Scientist: The target is nucleoside diphosphate kinase: MERTFTMVKPDGVRKSLAGEIIKRYESAGLKLIALKLVRLSQEKAEELYSIHKGKPFYNELVDFIISGPVVPMVLEGENAVNRVRDIMGATNPKEAAPGTIRGDFAEEISENIVHGADSVESANREIPVFFSEIELVD

The starting binder is a nanobody, numbered sequentially rather than by an antibody scheme: QLQLVESGGGLVQAGGSMRLSCAASGTSGLFFAGWHRQAPGKQRELVAKILGGFTSYDDSVKGRFTISRDNTKNTVYLQMNSLKVEDTAVYYCAAYLDPDEEEPYWGQGTQVTVSS

In silico complex, binder last:
């Protein structure tokens, strides 16, 4: 069974969307394996966004993700990476279909509610940033 | 395909003002936009950037330049006030559609010449 990483960003938590987002994932048949409510340290945020190092917006991404609490999650299911991304909707909310998280709740590309790993490779890198093996519940 | 087209450059006297425009076509919106400039014999440098509501400026232009955007026109602006001869350069618009893109899209540049 494929696992993926997703996270409710500070704007999603501020809008009280964590429960709604979890509900949408579970309603799609994805199994919740791990979940936390945390405030990221600078170090953890830099680790998550390490692939963006050197880009002109890197510091702003890090500053945003540490600006409030977040809800990292691990989900499991067939084709989980793509299914989570489909549920999330397009990165640009103006292009996100109604019924997706971003289509329903996001107003800007830079504050787009939720993060999801874009590949199995990314999921494998991102999960251990937030969760040890003992925190993953089979 | 995304295209960025700068306009609004030209000749201006020191102390004057000018507004540059960067029109984006082939997209419904930009994640990140910035204005860069390259003076003769120098490296290209980022002078202003905008991400959502956040703006930031190089110290050499802070207080004189303002970056903004109009999402309905999909256009990014650079308002340049109190221009100095050292602001003479080719100004380039750069943009990312998505934070996961490895490289930005670039415009062709517009010349700004500030005369004393």
């Amino acid at each position: 069974m494929e696992r993926t990483f997703t996270m409710v960003k500070p704007d999603g938590v501020r809008k009280s969307l964590a429960g709604e987002i979890i509900k949408r994932y579970e309603s799609a048949g994805l199994k919740l394996i791990a979940l936390k409510l945390v405030r990221l340290s600078q170090e953890k945020a830099e680790e998550l966004y390490s692939i963006h190092k050197g880009k002109p917006f890197y510091n702003e991404l890090v500053d945003f993700i540490i600006s409030g609490p977040v809800v990292p999650m691990v989900l499991e299911g067939e084709n989980a990476v793509n299914r989570v991304r489909d549920i999330m909707g397009a990165t640009n909310p103006k292009e996100a279909a109604p019924g997706t998280i971003r289509g329903d709740f996001a107003e800007e590309i830079s504050e787009n509610i939720v993060h999801g790993a874009d590949s199995v490779e990314s999921a494998n890198r991102e999960i251990p940033v937030f969760f040890s093996e003992i925190e993953l519940v089979d | 395909q995304l295209q960025l087209v700068e306009s609004g450059g030209g000749l201006v006297q020191a102390g004057g003002s000018m507004r540059l425009s960067c029109a984006a076509s082939g997209t419904s919106g930009l994640f990140f936009a910035g204005w860069h400039r390259q003076a003769p014999g120098k490296q290209r440098e980022l002078v202003a950037k905008i991400l959502g509501g956040f703006t930031s400026y190089d110290d050499s232009v802070k207080g004189r330049f303002t970056i903004s955007r109009d999402n309905t026109k999909n256009t990014v602006y650079l308002q340049m006030n109190s221009l100095k001869v050292e602001d003479t350069a080719v100004y380039y618009c750069a943009a990312y559609l998505d934070p996961d893109e490895e490289e930005p899209y670039w415009g062709q540049g517009t010349q700004v010449t500030v005369s004393s």

Where does it sit?

Colleague: The structures and binding effects here are computed, and only experiments could confirm them. The site centres on target P56, F57, L61 and I109, a hydrophobic patch covered by binder F31 and F32 in CDR1 and Y96 and P99 in CDR3. Around it, binder S28 hydrogen-bonds to target N92 and E95, binder K49 in CDR2 forms a salt bridge with target E60, and the CDR3 backbone hydrogen-bonds to target H52 and K55.

Scientist: What do F31I, F32W and L51Y do together? F31 touches target F57, L61, I109 and S110, F32 meets target P56 and F57, and L51 in CDR2 meets target E60 and S110.

Colleague: The candidate ranks about level, so the start remains the running best. I31 loses target F57 and L61, Y51 picks them up, and W32 keeps its partners. The changes may offset one another.

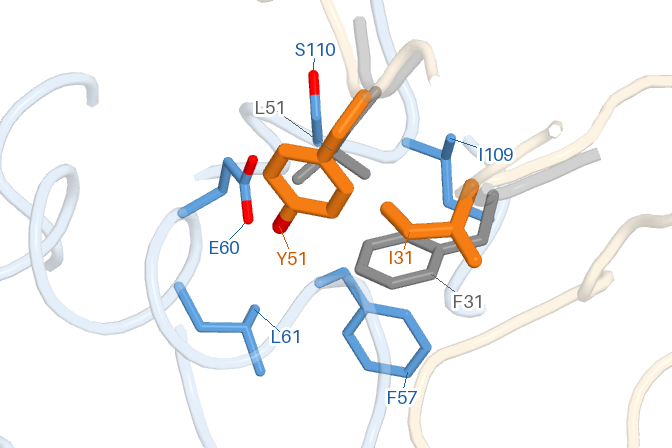
L51Y and F31I beside target F57, E60, L61, I109 and S110, with old side chains gray, new ones orange and target residues blue. Dashes in these pictures mark polar contacts in a single prediction; the text goes by what most predictions agree on, which may be fewer bonds.

Scientist: And G29S, F54R and D100Y? G29 grazes target N92, F54 in CDR2 rests on target E60, and D100 lies near target D118.

Colleague: Predicted affinity increases, making this the running best. S29 hydrogen-bonds to target N92, Y100 lies against target I51 and H52, and R54 only brushes target F64. Removing repulsion between the aspartates plausibly helps, though no swap is isolated.

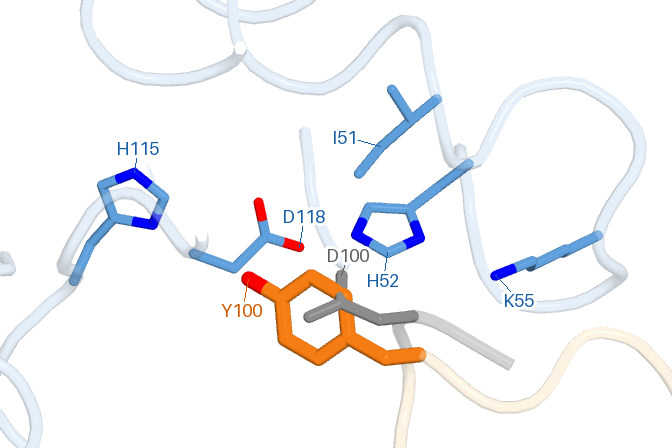
D100Y among target I51, H52, K55, H115 and D118.

Scientist: What about F31K with L97Y? F31 sits on the hydrophobic patch, while L97 in CDR3 hardly reaches target I109.

Colleague: That is a large predicted loss, with no reliable placement of the binder. Burying lysine's charge could be costly, but L97Y may contribute.

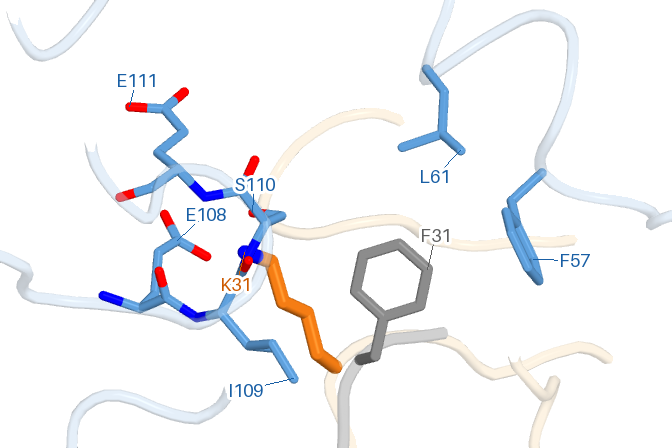
F31K laid onto the earlier design's pose, near target F57, L61, I109 and S110.

Scientist: Binder Y96 covers target P56 and F57. How does Y96V fare?

Colleague: It ranks far worse. V96 keeps target F57 but loses P56, and new CDR2 contacts fail to compensate. Valine is probably too short to replace the ring.

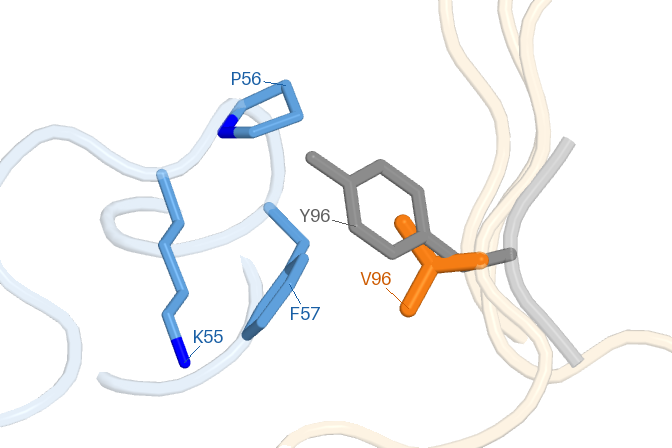
Y96V beside target K55, P56 and F57.

Scientist: And P99T? The proline touches target F57, and its backbone hydrogen-bonds to target H52 and K55.

Colleague: Predicted affinity decreases. T99 keeps those interactions and adds target L61, with further contacts appearing elsewhere, so the contacts don't explain the loss.

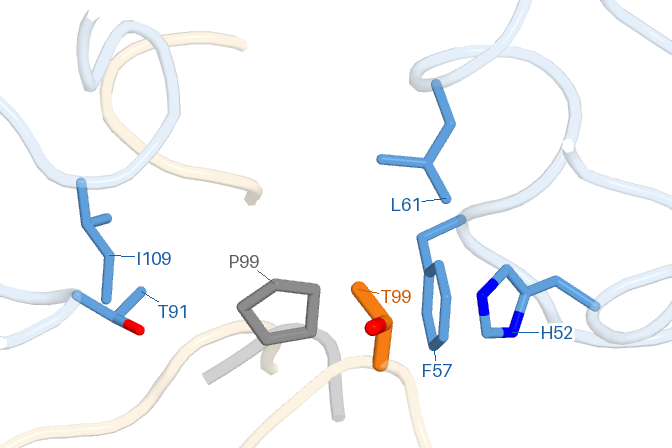
P99T among target H52, F57, L61, T91 and I109.

Scientist: What of D98S with E101D in CDR3? D98 skims target T91, and the backbone of E101 hydrogen-bonds to target K55.

Colleague: The prediction hardly moves, and neither is kept. S98 has no stable contact, while D101 preserves the backbone bond.

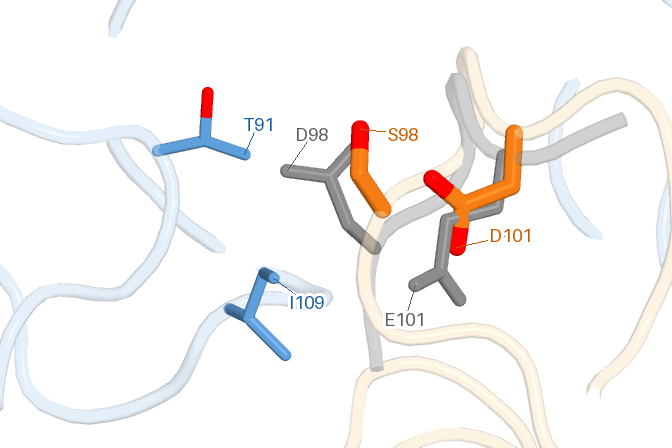
E101D and D98S, with target T91 and I109.

Scientist: Suppose we pair F32L, at the contact with target P56 and F57, and L51F, at the contact with target E60 and S110?

Colleague: That candidate comes out far behind in the prediction, and its pose is uncertain. Losing the ring at binder position 32 may undermine the central packing, though the swaps aren't separated.

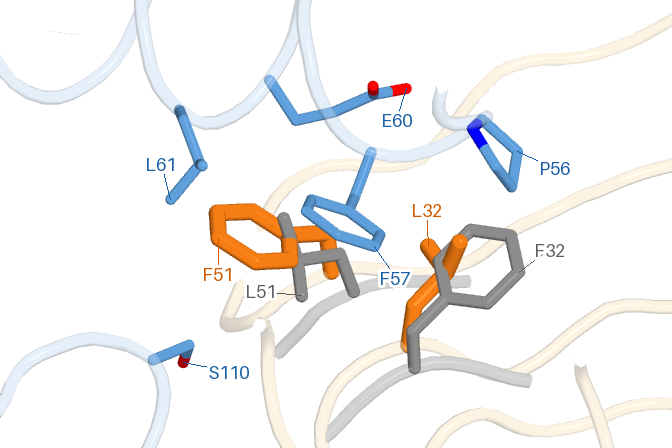
L51F and F32L near target P56, F57, E60, L61 and S110.

Scientist: How about P99W with Y100N? P99 meets target H52, K55 and F57, and Y100 covers target I51 and H52.

Colleague: They rank about even with the running best, which stays. W99 keeps the backbone bonds and also reaches target L61, T91 and I109, while N100 only grazes target H52 and K55. Packing gained may balance packing lost.

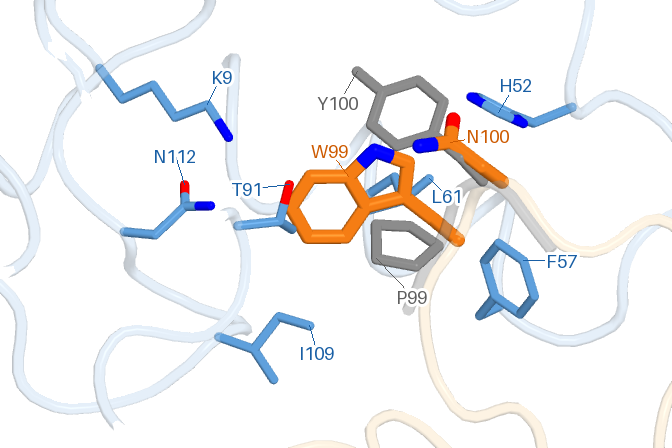
P99W and Y100N among target H52, F57, L61, T91 and I109.

Scientist: And E101D alone, where the backbone bonds to target K55?

Colleague: Predicted affinity is essentially unchanged, so E101 stays. The bond persists, presumably because it doesn't depend on side-chain length.

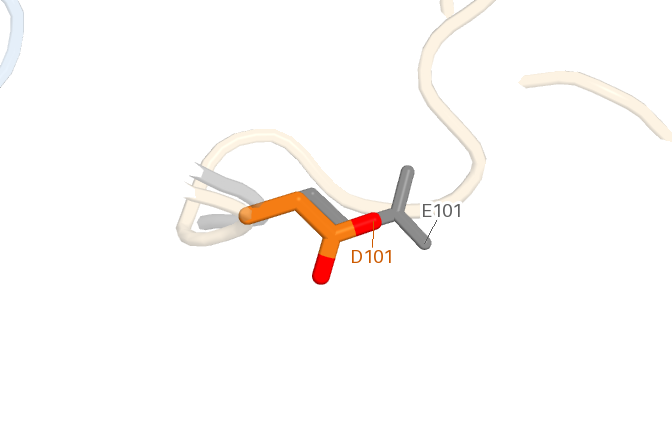
E101D, with no target residue close enough to be drawn.

Scientist: What happens with L51F and G53R in CDR2? L51 touches target E60 and S110, and G53 has no consistent partner.

Colleague: They bring a predicted gain, and both join the running best. F51 extends to target L61 and I109. R53 engages target E108 through packing, a salt bridge and a backbone hydrogen bond, while binder R54 pairs with target E111. Broader hydrophobic cover and complementary charge may both help.

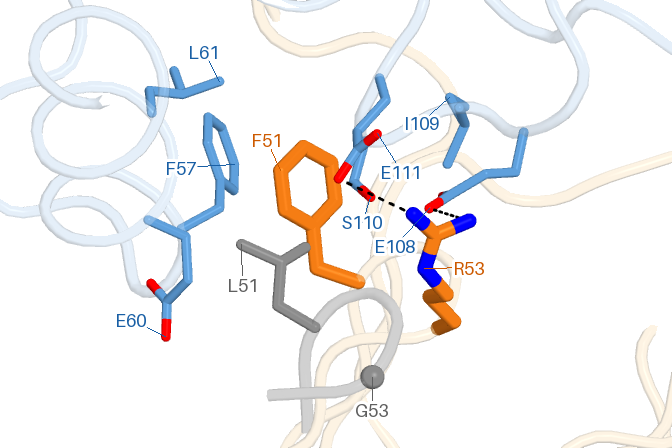
L51F and G53R near target E60, L61, E108, I109, S110 and E111.

Scientist: Binder F31 now touches target F57, T91 and I109. What does F31I do by itself?

Colleague: Predicted affinity decreases sharply. I31 retains only target I109, and the hydrogen bonds from binder S28 and R53 disappear. A short, branched side chain apparently cannot span the patch as a ring does.

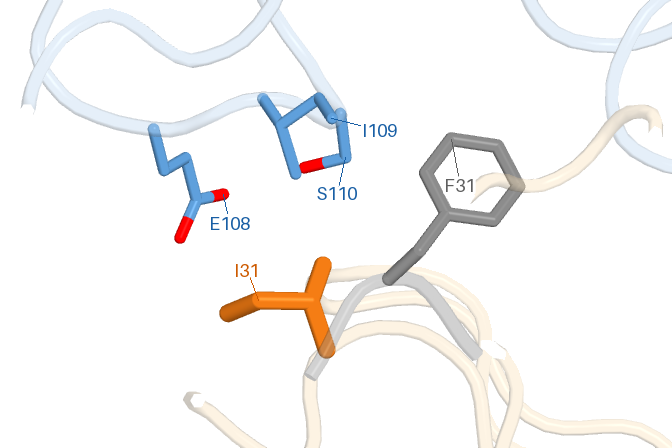
F31I near target E108, I109 and S110, with the old binder laid onto the new pose.

Scientist: And S29Y with F51V? S29 hydrogen-bonds to target N92 and E95, and F51 covers target E60, L61, I109 and S110.

Colleague: The pair ranks worse. Y29 trades those bonds for contact with target I109, V51 touches just target F57 and E60, and binder R54 loses its salt bridge. Either swap could be responsible.

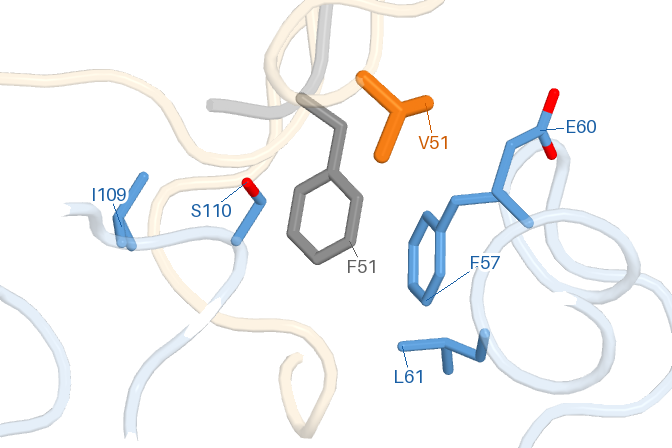
F51V among target F57, E60, L61, I109 and S110.

Scientist: What about S28N with F31Q? S28 bonds to target E95, and F31 spans target F57, T91 and I109.

Colleague: The predicted loss is large, and the binder shifts. N28 bonds to target N92 and K94. Q31 leaves target F57 and T91 and hydrogen-bonds to the backbone of target I109 and S110. These polar contacts seem a poor substitute for aromatic packing.

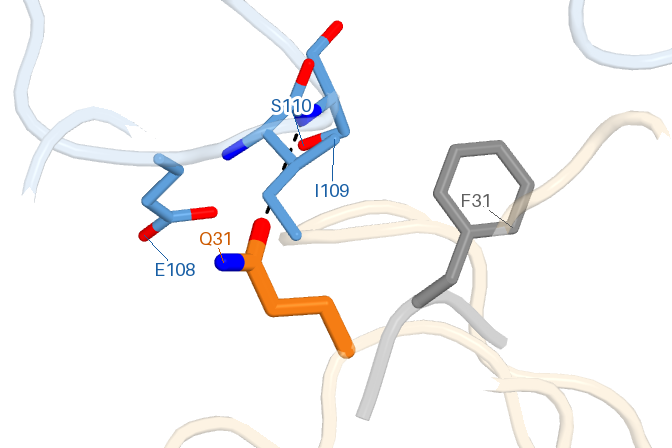
F31Q near target E108, I109 and S110, with the old binder laid onto the new pose.

Scientist: How do F31V, P99L and E101W fare? F31 and P99 both touch target F57, and the backbones of P99 and E101 bond to target K55.

Colleague: They come out behind in the prediction. The backbone bonds survive and L99 adds target T91, but V31 holds only target I109. That echoes F31I, suggesting the missing ring contributes.

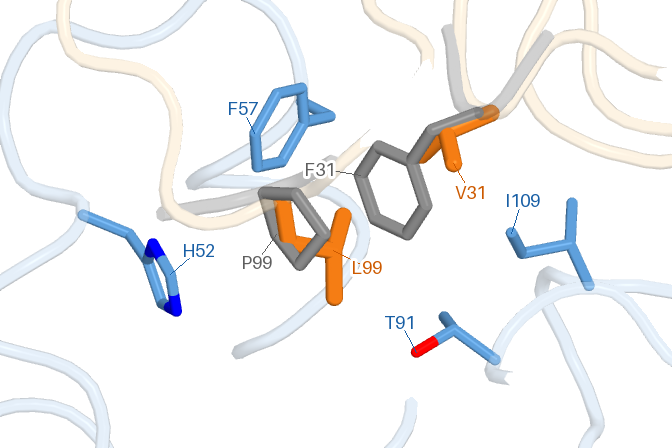
P99L and F31V beside target H52, F57, T91 and I109.

Scientist: And F31Y, where phenylalanine meets target F57, T91 and I109?

Colleague: It ranks better and becomes the running best. Y31 keeps the same partners, and binder F51 gains target F57. That gain also appears in losing candidates, and no hydroxyl bond to the target is seen, so the contacts leave tyrosine's advantage unexplained.

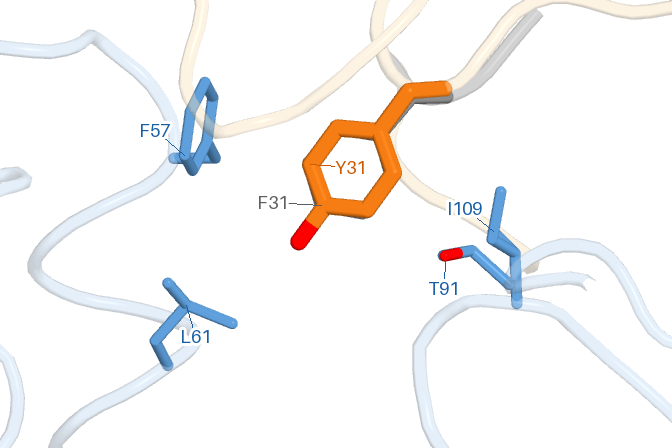
F31Y among target F57, L61, T91 and I109.

Scientist: What of F32N with Y100N? F32 rests on target P56 and F57, and Y100 on target I51, H52 and D118.

Colleague: Predicted affinity decreases steeply, and no dependable pose emerges. Y100N is tolerated alongside P99W, which casts suspicion on losing the F32 ring without proving it.

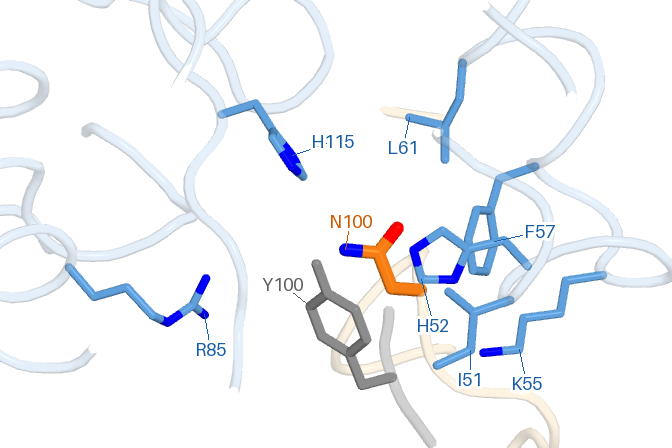
Y100N laid onto the earlier design's pose, near target I51, H52, K55 and F57.

Scientist: How about S29G, F51L and R53T? S29 bonds to target N92 and E95, F51 spans the hydrophobic patch, and R53 now simply leans on target E108.

Colleague: This candidate ranks far worse. G29 and T53 scarcely reach their partners, L51 retreats to target E60 and S110, and binder R54 loses target E111. Weaker contact at both centre and rim probably adds up.

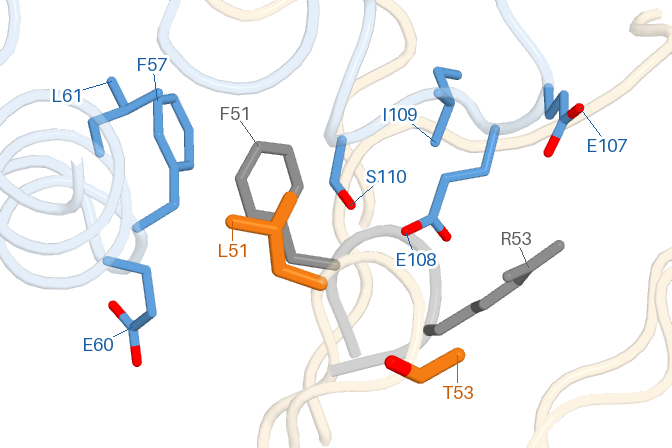
F51L and R53T near target F57, E60, L61, E108, I109 and S110.

Scientist: And S29G and F51L, from those same contacts, with Y31F, where tyrosine touches target F57, T91 and I109?

Colleague: That is a predicted loss. G29 and L51 shed contacts as before, F31 lacks target T91, and binder R53 and R54 disengage from target E108 and E111. Since neither arginine is swapped, their contacts may depend on nearby packing.

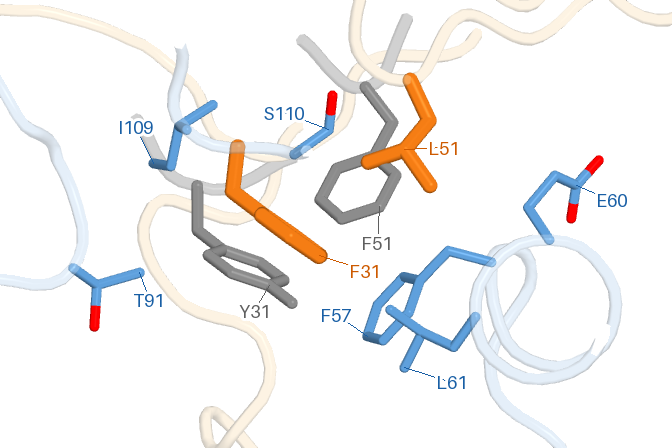
F51L and Y31F among target F57, E60, L61, T91, I109 and S110.

Scientist: Which design is best overall?

Colleague: The one carrying G29S, F31Y, L51F, G53R, F54R and D100Y. It ranks far better than the start, with a confidently predicted interface: QLQLVESGGGLVQAGGSMRLSCAASGTSSLYFAGWHRQAPGKQRELVAKIFGRRTSYDDSVKGRFTISRDNTKNTVYLQMNSLKVEDTAVYYCAAYLDPYEEEPYWGQGTQVTVSS

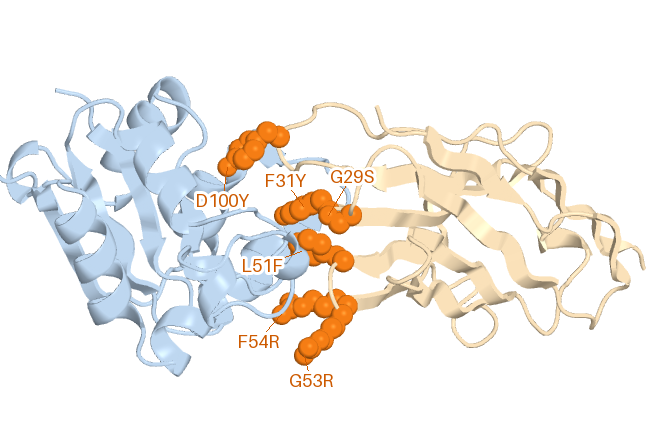
The whole final complex, with the target pale blue, the binder pale orange and side chains that differ from the start as orange spheres.

Scientist: So what does this target want from a binder?

Colleague: The predictions favor aromatic cover over target P56, F57, L61 and I109, supplied by binder Y31, F32, F51 and Y96. Single swaps support the rings at 31 and 96, while the evidence at 32 and 51 comes from combinations.

Around that core, the favored binder has small hydrogen-bonding residues at 28 and 29 facing target N92 and E95, and positive side chains at 49, 53 and 54 facing target E60, E108 and E111. It also has tyrosine rather than an acid at 100, near target D118. Binder positions 99 and 101 bond through their backbones, with proline preferred over threonine at 99 and either acid tolerated at 101. Above all, the predictions argue against replacing the central rings with smaller aliphatic, amide or charged side chains.